# Side-chain swaps in a nanobody modelled against a carrier domain from Budviciaceae

The target was a carrier domain-containing protein from the bacterial family Budviciaceae, and the sequence used may be one domain of a longer protein. Carrier domains typically hold reaction intermediates on a prosthetic group attached to a conserved serine.

Target sequence: MDYLQQSKTILSGCLSVPVDRIEADSTLEGLKPGLDSVTFASIMMEVERRVKKEVPAAEWLDLETAADLARILERHGRE

The binder was a nanobody of 123 residues, numbered sequentially along the chain.

Starting nanobody: QVQLQESGGGLVQAGGSLRLTCALSERILNLNKMGWFRQPPGKEREFVASLRWSSGRTHYTDSVKGRFTISRDNAENTLYLQMNSLKTEDTAVYYCAAREFILGDGVRLEWYWGQGTQVTVSS

Backbone model:
Amino acid sequence: MDYLQQSKTILSGCLSVPVDRIEADSTLEGLKPGLDSVTFASIMMEVERRVKKEVPAAEWLDLETAADLARILERHGRE
Amino acid sequence: QVQLQESGGGLVQAGGSLRLTCALSERILNLNKMGWFRQPPGKEREFVASLRWSSGRTHYTDSVKGRFTISRDNAENTLYLQMNSLKTEDTAVYYCAAREFILGDGVRLEWYWGQGTQVTVSS
């Protein structure tokens, strides 16, 4: 399972950014300056829809990059 | 109301250095990160650097890596951007920003922006 590619796909859709402009170290703020609550919630909802569970709040608070999102997907996406 | 005030901008020759300062007018209770953004002439505002307030973790856009350093003072009420080896393409209005982030029943994410400070790099 390619969790980095899943992360890029989620970010591309939620931030309206072409997937080919997203690298592992791309920050959410770098992709979408001033990212708001609604957009952040859409990322959370899409991840939780895919992993079929709630992700602990601390992991969202620490989220900075596409690679970080991939780690959340990997940690919780065993199914 | 939280206010962010940038200072330290100005005119500098290519290869020179500037240090930007951002002062918070009051404490932000759930301050999650601070950062610097810039708006070059005729372009959209773009990310420059960020600092996660709890951990000190930093990120930089590729074009400034190795040249710019984001930091904060020990009292944690002032953010800095040290800009070295400046290039003409660094010319922009630089904005300080702070993000408040609360997760409860929902997502509360608020950005506070400064008014901006002009940096002009001449050849």

The site on the target had two characters. One part was acidic, with Asp25, Glu29, Asp36, Asp62, Glu64 and Asp68 spread over helices and loops, and Arg71 close by. The other was a largely nonpolar patch formed by Phe40, Ala41, Met44, Ala57, Trp60 and Leu61, with Ser37 at its edge. In the starting model, binder residues Lys33, Arg52, Arg57, Lys65 and Arg99 formed salt bridges with the acidic part. Phe101, Leu103, Val107 and Leu109, all in the third binding loop (CDR3), lay against the nonpolar patch, and Trp111 sat between the two near target Glu29 and Gly34.

Every verdict on binding below comes from a computed estimate of the interface, and the structures are likewise modelled; nothing was measured. Each trial was compared with the parent, meaning the best design up to that point.

Trial 1. The first trial combined Arg52Tyr in CDR2 with Leu109Met in CDR3. Carrying Arg52Tyr/Leu109Met, the binder was predicted to form a much weaker interaction with the target than the parent did, so the parent was kept. Arg52 had formed salt bridges with target Asp62 and Glu64, and its side chain had hydrogen-bonded to the backbone of Leu61. Tyr52 still touched all three residues and hydrogen-bonded to Glu64 and to the backbone of Leu63, but it carried no charge. Met109 kept its backbone hydrogen bond to Ser37 and its packing on Phe40, while contact with Leu35 disappeared. The loss of positive charge beside two acids probably contributed, though the trial did not separate the two swaps.

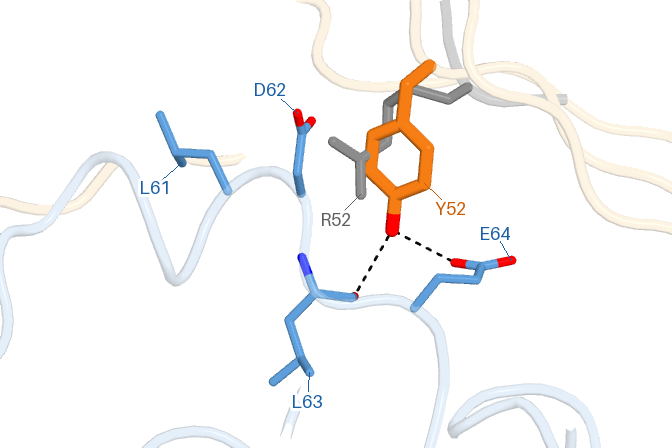
Close-up of Arg52Tyr, with the old side chain in gray, the new one in orange and target residues Leu61, Asp62, Leu63 and Glu64 in blue. Here and below, any dashes link polar atoms that lie close in one sampled model; the description keeps to bonds found in a majority of the models.

Trial 2. Arg99His and Leu103Val, both in CDR3, were tested together. The predicted interaction between the target and the Arg99His/Leu103Val variant suffered plainly, and the parent stayed in place. Arg99 had formed a salt bridge with target Glu29, whereas His99 made no steady contact. Val103 still packed against Ala57, Trp60 and Leu61 but no longer reached Met44. Histidine is shorter than arginine and often uncharged, which may explain the lost salt bridge; how much each swap cost remained open.

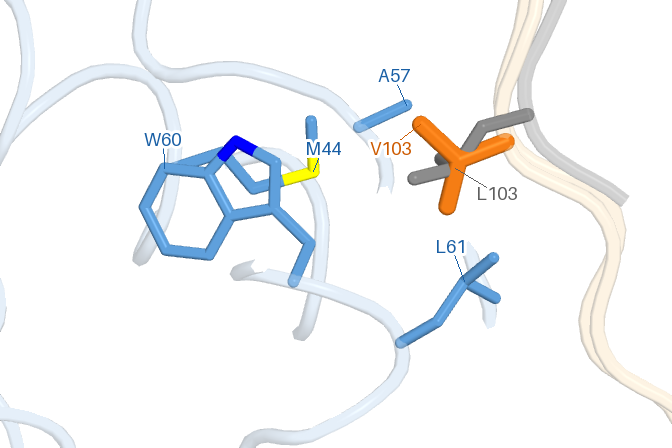
Close-up of Leu103Val, with target residues Met44, Ala57, Trp60 and Leu61.

Trial 3. Leu103Val was tried again, this time with Phe101Ile. The binder bearing Phe101Ile/Leu103Val was predicted to perform about like the parent, which was therefore not replaced. Ile101 packed on target Phe40 and Leu61, just as Phe101 had. Val103 again kept Ala57, Trp60 and Leu61 and gave up Met44. All the side chains involved were nonpolar, which may be why the patch tolerated the exchange. The result also suggested that Leu103Val need not be costly in itself.

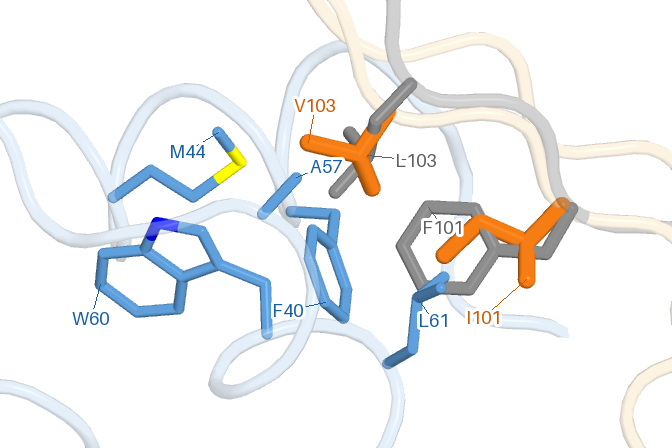
Close-up of Leu103Val and Phe101Ile, with target residues Phe40, Met44, Ala57, Trp60 and Leu61.

Trial 4. Arg57His in CDR2 was paired with Trp111His in CDR3. Carrying Arg57His/Trp111His, the binder was predicted to interact far more weakly than the parent, and neither swap was carried forward. Arg57 had packed on target Glu64 and formed a salt bridge with Asp68, despite lying near the like-charged Arg71; His57 made no steady contact. His111 kept the side-chain hydrogen bond to the backbone of Leu35 and added one to Glu29, but its packing on Gly34 was lost. Since the hydrogen bonding at position 111 survived, the smaller ring and the missing salt bridge are the likelier causes, in unknown proportion.

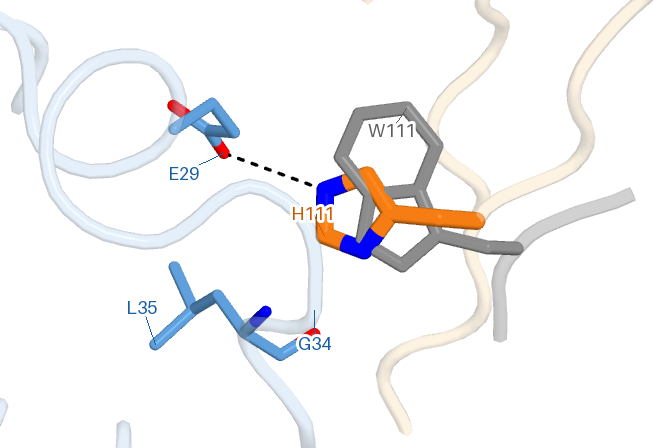
Close-up of Trp111His, with target residues Glu29, Gly34 and Leu35.

Trial 5. Lys33Arg in CDR1 was combined with Phe101Asn in CDR3. The predicted interaction between the target and the Lys33Arg/Phe101Asn variant suffered badly, and the parent was retained. In the parent, Lys33 had formed salt bridges with target Glu29 and Glu64, and Phe101 had packed on Phe40 and Leu61. The variant's modelled placement was too uncertain for its new contacts to be read. Arginine preserved the positive charge, whereas asparagine put a polar group against a nonpolar patch, so Phe101Asn is the more natural suspect, but only as an inference.

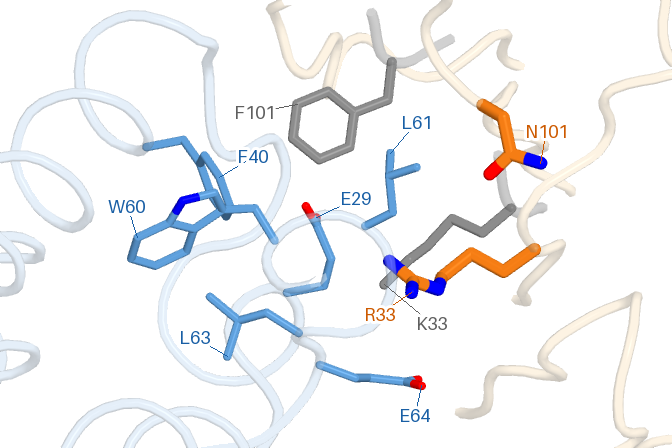
Close-up of Lys33Arg and Phe101Asn, with target residues Glu29, Phe40, Trp60, Leu61, Leu63 and Glu64.

Trial 6. Lys33Arg returned, now alongside Val107Tyr. The binder bearing Lys33Arg/Val107Tyr was predicted to underperform the parent by a wide margin, and the parent stood. Arg33 still packed on target Glu29 and Glu64 but kept a salt bridge only with Glu64. Val107 had rested on Ser37, Phe40, Ala41 and Met44; Tyr107 touched Met44 and Ala57 instead. Nearby, Leu103 lost its packing on Met44 and Trp60. Tyrosine's bulk and its polar hydroxyl may have suited this spot poorly, though the weakened salt bridging at position 33 could also have counted.

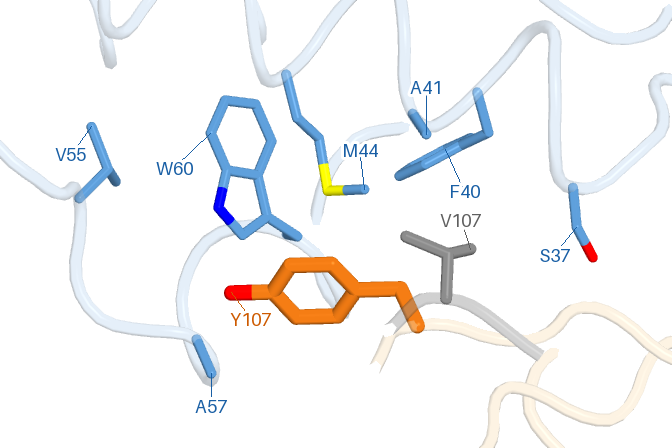
Close-up of Val107Tyr, with target residues Ser37, Phe40, Ala41, Met44, Val55, Ala57 and Trp60.

Trial 7. Leu103Ile and Val107Phe changed two neighboring nonpolar contacts in CDR3. Carrying Leu103Ile/Val107Phe, the binder was predicted to form a stronger interaction with the target than the parent, and it became the new parent. Ile103 kept all of Leu103's contacts, with Met44, Ala57, Trp60 and Leu61. Phe107 packed on Ser37, Ala41 and Met44, and framework residue Trp113 gained contact with Gly34. Leu109 meanwhile lost its packing on Leu35 and its backbone hydrogen bond to Ser37. A larger, wholly nonpolar side chain at position 107 may have suited the patch, but the gain belonged to the pair.

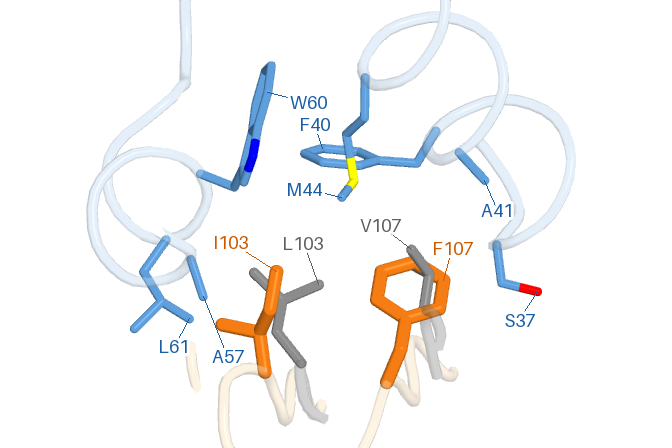
Close-up of Leu103Ile and Val107Phe, with target residues Ser37, Phe40, Ala41, Met44, Ala57, Trp60 and Leu61.

Trial 8. Lys33Met was tested with Phe107Ser on the new parent. The predicted interaction between the target and the Lys33Met/Phe107Ser variant suffered heavily, so both swaps were dropped. Met33 still packed on target Glu29 but could form no salt bridge with Glu29 or Glu64. Ser107 made only slight contact with Ser37 and Met44, where Phe107 had packed firmly, and Ile103 lost Trp60. A small polar side chain in place of a large nonpolar one would be expected to weaken this patch, and the lost charge at position 33 offered a second plausible cause.

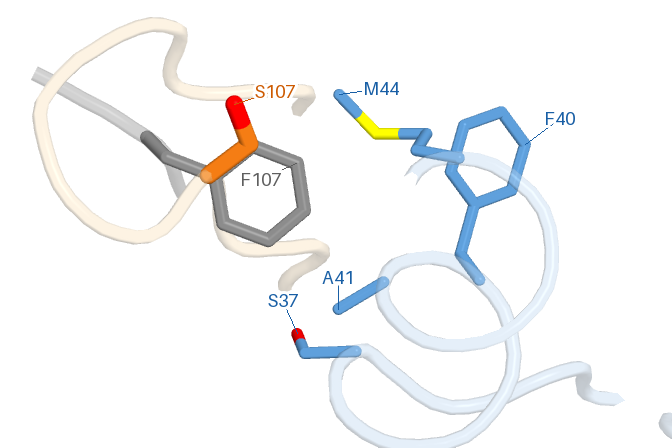
Close-up of Phe107Ser, with target residues Ser37, Phe40, Ala41 and Met44.

Trial 9. Ile103Leu was joined with Gly104Ala. The binder bearing Ile103Leu/Gly104Ala was predicted to fall far below the parent, which remained in use. Leu103 kept target Ala57 and Leu61 but lost Met44 and Trp60. Gly104 had only grazed Ala57, and Ala104 made no steady contact. Some contacts were gained: Phe107 reached Phe40, and Leu109 regained its backbone hydrogen bond to Ser37. The contacts did not fully account for so large a drop, nor did they show which swap was responsible.

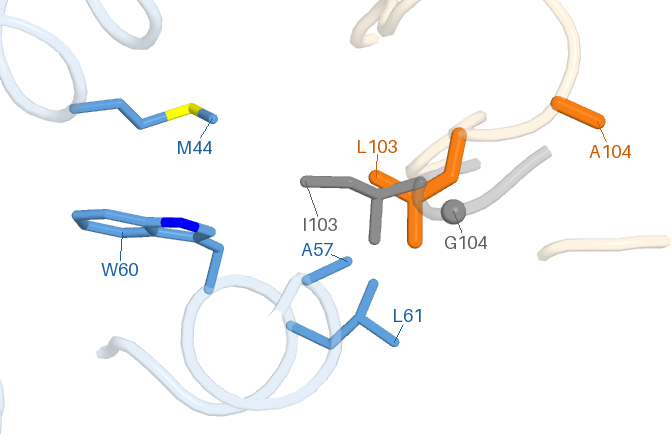
Close-up of Ile103Leu and Gly104Ala, with target residues Met44, Ala57, Trp60 and Leu61.

Trial 10. Asn32Arg in CDR1 was combined with Ile103Asn in CDR3. Carrying Asn32Arg/Ile103Asn, the binder was predicted to interact much more weakly than the parent, and the parent was unchanged. Asn32 had hydrogen-bonded through its side chain to the backbone of target Leu61, while Ile103 had packed on Met44, Ala57, Trp60 and Leu61. The variant could not be placed reliably, so its own contacts are unknown. A polar asparagine among those nonpolar residues is a likely contributor, with the effect of Asn32Arg unresolved.

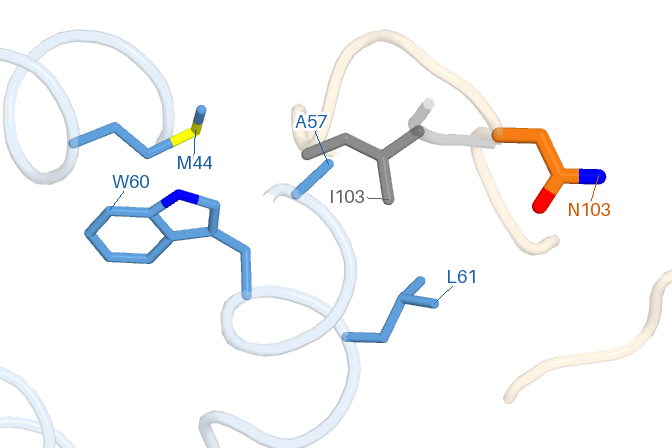
Close-up of Ile103Asn, with the variant laid onto the earlier design's pose and target residues Met44, Ala57, Trp60 and Leu61 drawn.

Trial 11. Phe101Trp and Leu109Ile were introduced together. The predicted interaction between the target and the Phe101Trp/Leu109Ile variant suffered strongly, and the parent was kept. Trp101 held on to target Phe40 and Leu61 and added Trp60. Ile109 packed on Ser37 and Phe40 and formed a backbone hydrogen bond to Ser37, but lost Asp36. Elsewhere, Ile103 lost Trp60 and Trp113 lost Gly34. The larger Trp101 may have taken up room that Ile103 had used on Trp60, although Leu109Ile could not be cleared.

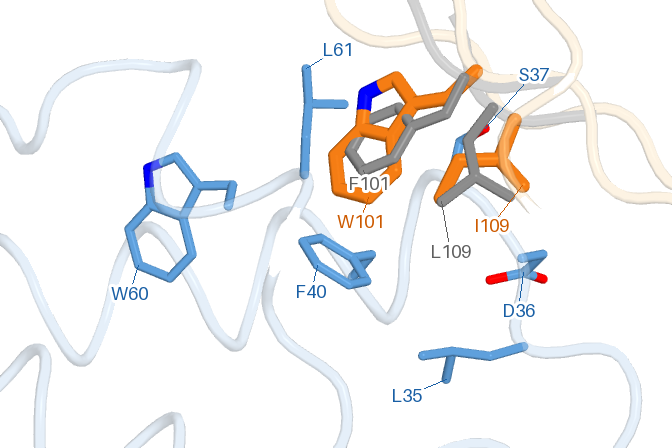
Close-up of Leu109Ile and Phe101Trp, with target residues Leu35, Asp36, Ser37, Phe40, Trp60 and Leu61.

Trial 12. Phe101Leu was paired with Phe107Arg. The binder bearing Phe101Leu/Phe107Arg was predicted to underperform the parent by a large margin, leaving the parent as it was. Phe101 had packed on target Phe40 and Leu61, and Phe107 on Ser37, Ala41 and Met44. No dependable placement emerged for the variant, so the replacement contacts cannot be described. Phe101Leu stayed nonpolar, whereas Phe107Arg set a charge against the nonpolar patch, which makes the arginine the likelier problem.

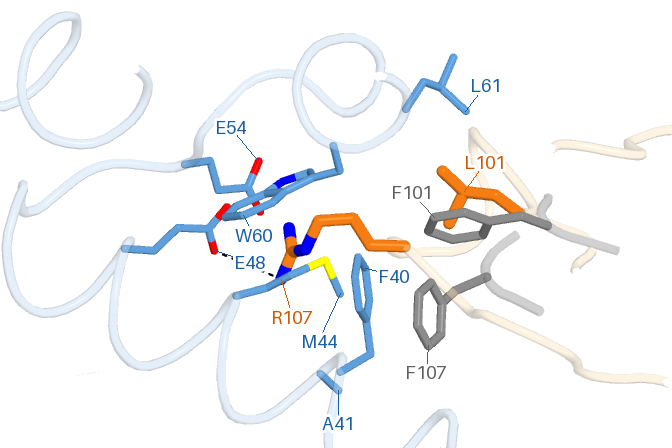
Close-up of Phe107Arg and Phe101Leu, with target residues Phe40, Ala41, Met44, Glu48, Glu54, Trp60 and Leu61.

Trial 13. Arg52Val and Trp111Phe were tested as a pair. Carrying Arg52Val/Trp111Phe, the binder was predicted to form a far weaker interaction than the parent, and the swaps were not adopted. Arg52 had formed a salt bridge with target Asp62 and a side-chain hydrogen bond to the backbone of Leu61; Val52 merely packed on Glu64. Phe111 kept contact with Glu29 and touched Leu35, but it lost Gly34 and the side-chain hydrogen bond to Leu35's backbone. Valine and phenylalanine could not replace these polar interactions, a likely reason for the drop, though the share of each swap was unclear.

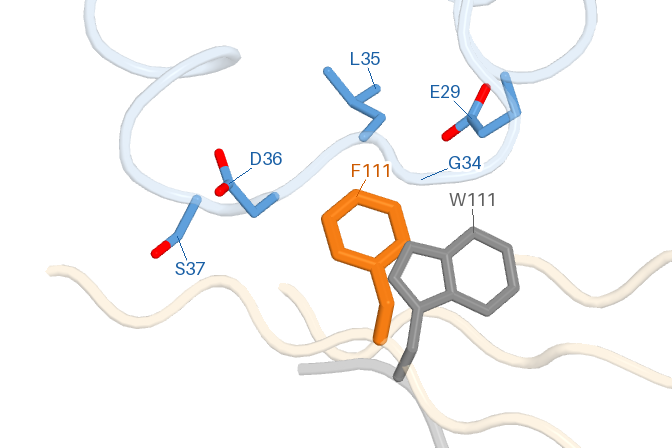
Close-up of Trp111Phe, with target residues Glu29, Gly34, Leu35, Asp36 and Ser37.

Trial 14. Phe101Ile was combined with Glu110Lys. The predicted interaction between the target and the Phe101Ile/Glu110Lys variant suffered greatly, and the parent was retained. Ile101 kept target Leu61 but lost Phe40. Neither Glu110 nor Lys110 made steady contact. Phe107 left Ser37 and packed on Ala57, Trp60 and Leu61, while Ile103 lost Trp60. These shifts showed a rearranged patch, but they did not explain the size of the fall.

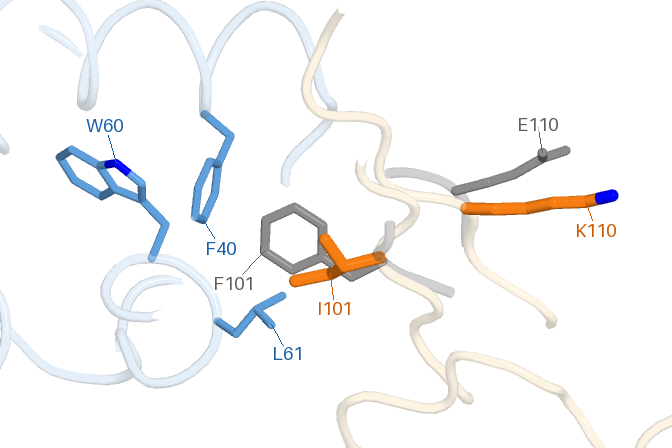
Close-up of Phe101Ile and Glu110Lys, with target residues Phe40, Trp60 and Leu61.

Trial 15. Leu29Pro in CDR1 was tested with Phe101Leu in CDR3. The binder bearing Leu29Pro/Phe101Leu was predicted to outperform the parent, and it took over as the new parent. Neither Leu29 nor Pro29 made steady contact with the target. Leu101 kept Leu61 but gave up Phe40, which Phe107 now contacted instead, and Arg52 regained packing on Glu64. The smaller Leu101 may have left room for Phe107 on Phe40. Any contribution from Pro29 would have been indirect, and the contacts did not reveal one.

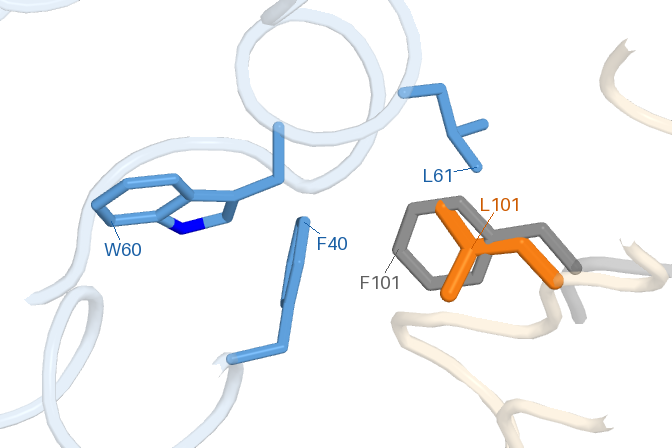
Close-up of Phe101Leu, with target residues Phe40, Trp60 and Leu61.

Trial 16. Ser50Ala in CDR2 was joined with Leu101Asn. Carrying Ser50Ala/Leu101Asn, the binder was predicted to interact far more weakly than the parent, which was left unaltered. Ser50 had made only slight contact with target Glu64, and Ala50 made none that was steady. Asn101 still packed on Leu61, yet Phe107 moved off Ser37 and Ala41 toward Trp60 and Leu61, and Ile103 lost Trp60. Asparagine's polarity probably suited the nonpolar surroundings poorly, although Ser50Ala was not tested apart from it.

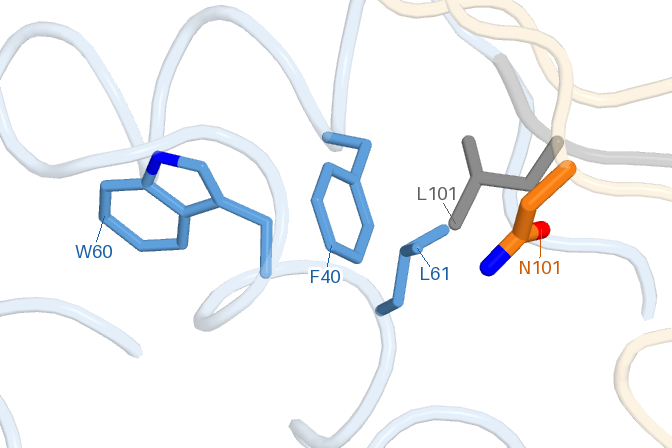
Close-up of Leu101Asn, with target residues Phe40, Trp60 and Leu61.

Trial 17. Ile103Thr was paired with Leu109Phe. The predicted interaction between the target and the Ile103Thr/Leu109Phe variant suffered severely, and the parent was again kept. Ile103 had packed on target Ala57, Trp60 and Leu61, whereas Thr103 made no steady contact. Phe109 kept Asp36, Ser37 and Phe40 and added Leu35. Farther away, Arg52 lost its salt bridge with Asp62, and Asn32 its hydrogen bond to the backbone of Leu61. Because position 109 gained contact, the more polar Thr103 is the likelier weak point, without proof from a separate test.

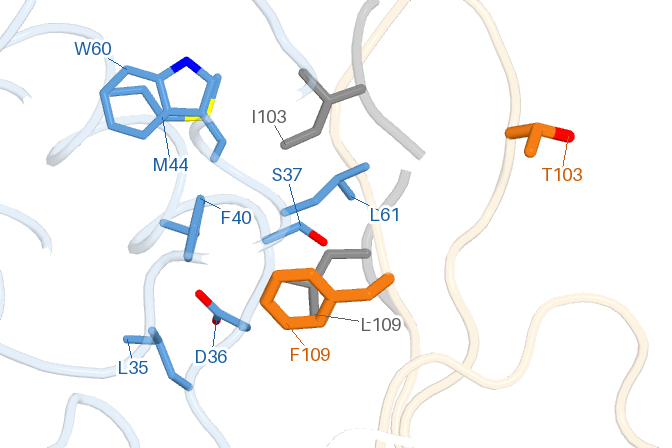
Close-up of Leu109Phe and Ile103Thr, with target residues Leu35, Asp36, Ser37, Phe40, Met44, Trp60 and Leu61.

The best design overall was therefore the one from trial 15. It carried Leu29Pro, Phe101Leu, Leu103Ile and Val107Phe, and was predicted to bind far better than the starting nanobody.

Final nanobody: QVQLQESGGGLVQAGGSLRLTCALSERIPNLNKMGWFRQPPGKEREFVASLRWSSGRTHYTDSVKGRFTISRDNAENTLYLQMNSLKTEDTAVYYCAARELIIGDGFRLEWYWGQGTQVTVSS

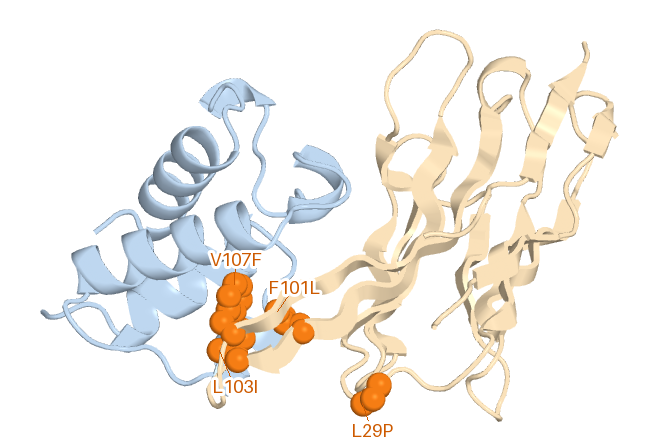
The whole final complex, with the target in pale blue, the binder in pale orange and the side chains that differ from the start shown as orange spheres.

Taken together, the predictions favored a binder that matched both characters of the site. Against the nonpolar patch, they favored leucine at position 101, isoleucine at 103 and phenylalanine at 107. Polar or charged replacements at these positions always appeared in trials with large predicted losses. Nonpolar character alone was not enough, however: Trp101 and a return to Leu103 also came with large losses, each beside a second swap. At position 109, methionine, isoleucine and phenylalanine all appeared in much weaker variants, so keeping leucine was the safer course, although no trial isolated it.

Toward the acidic part, the predictions favored keeping Arg52, since both uncharged replacements accompanied large losses, and keeping Arg57 and Arg99, whose salt bridges vanished with histidine. Lys33 was also best left alone: even arginine, with the same charge, appeared only in much weaker pairs. Trp111 looked valuable for combining a broad aromatic surface with a side-chain hydrogen bond, as neither histidine nor phenylalanine retained all its contacts. Because every trial changed two residues, these preferences remain inferences about single positions, and the surest next step would be to test them one at a time.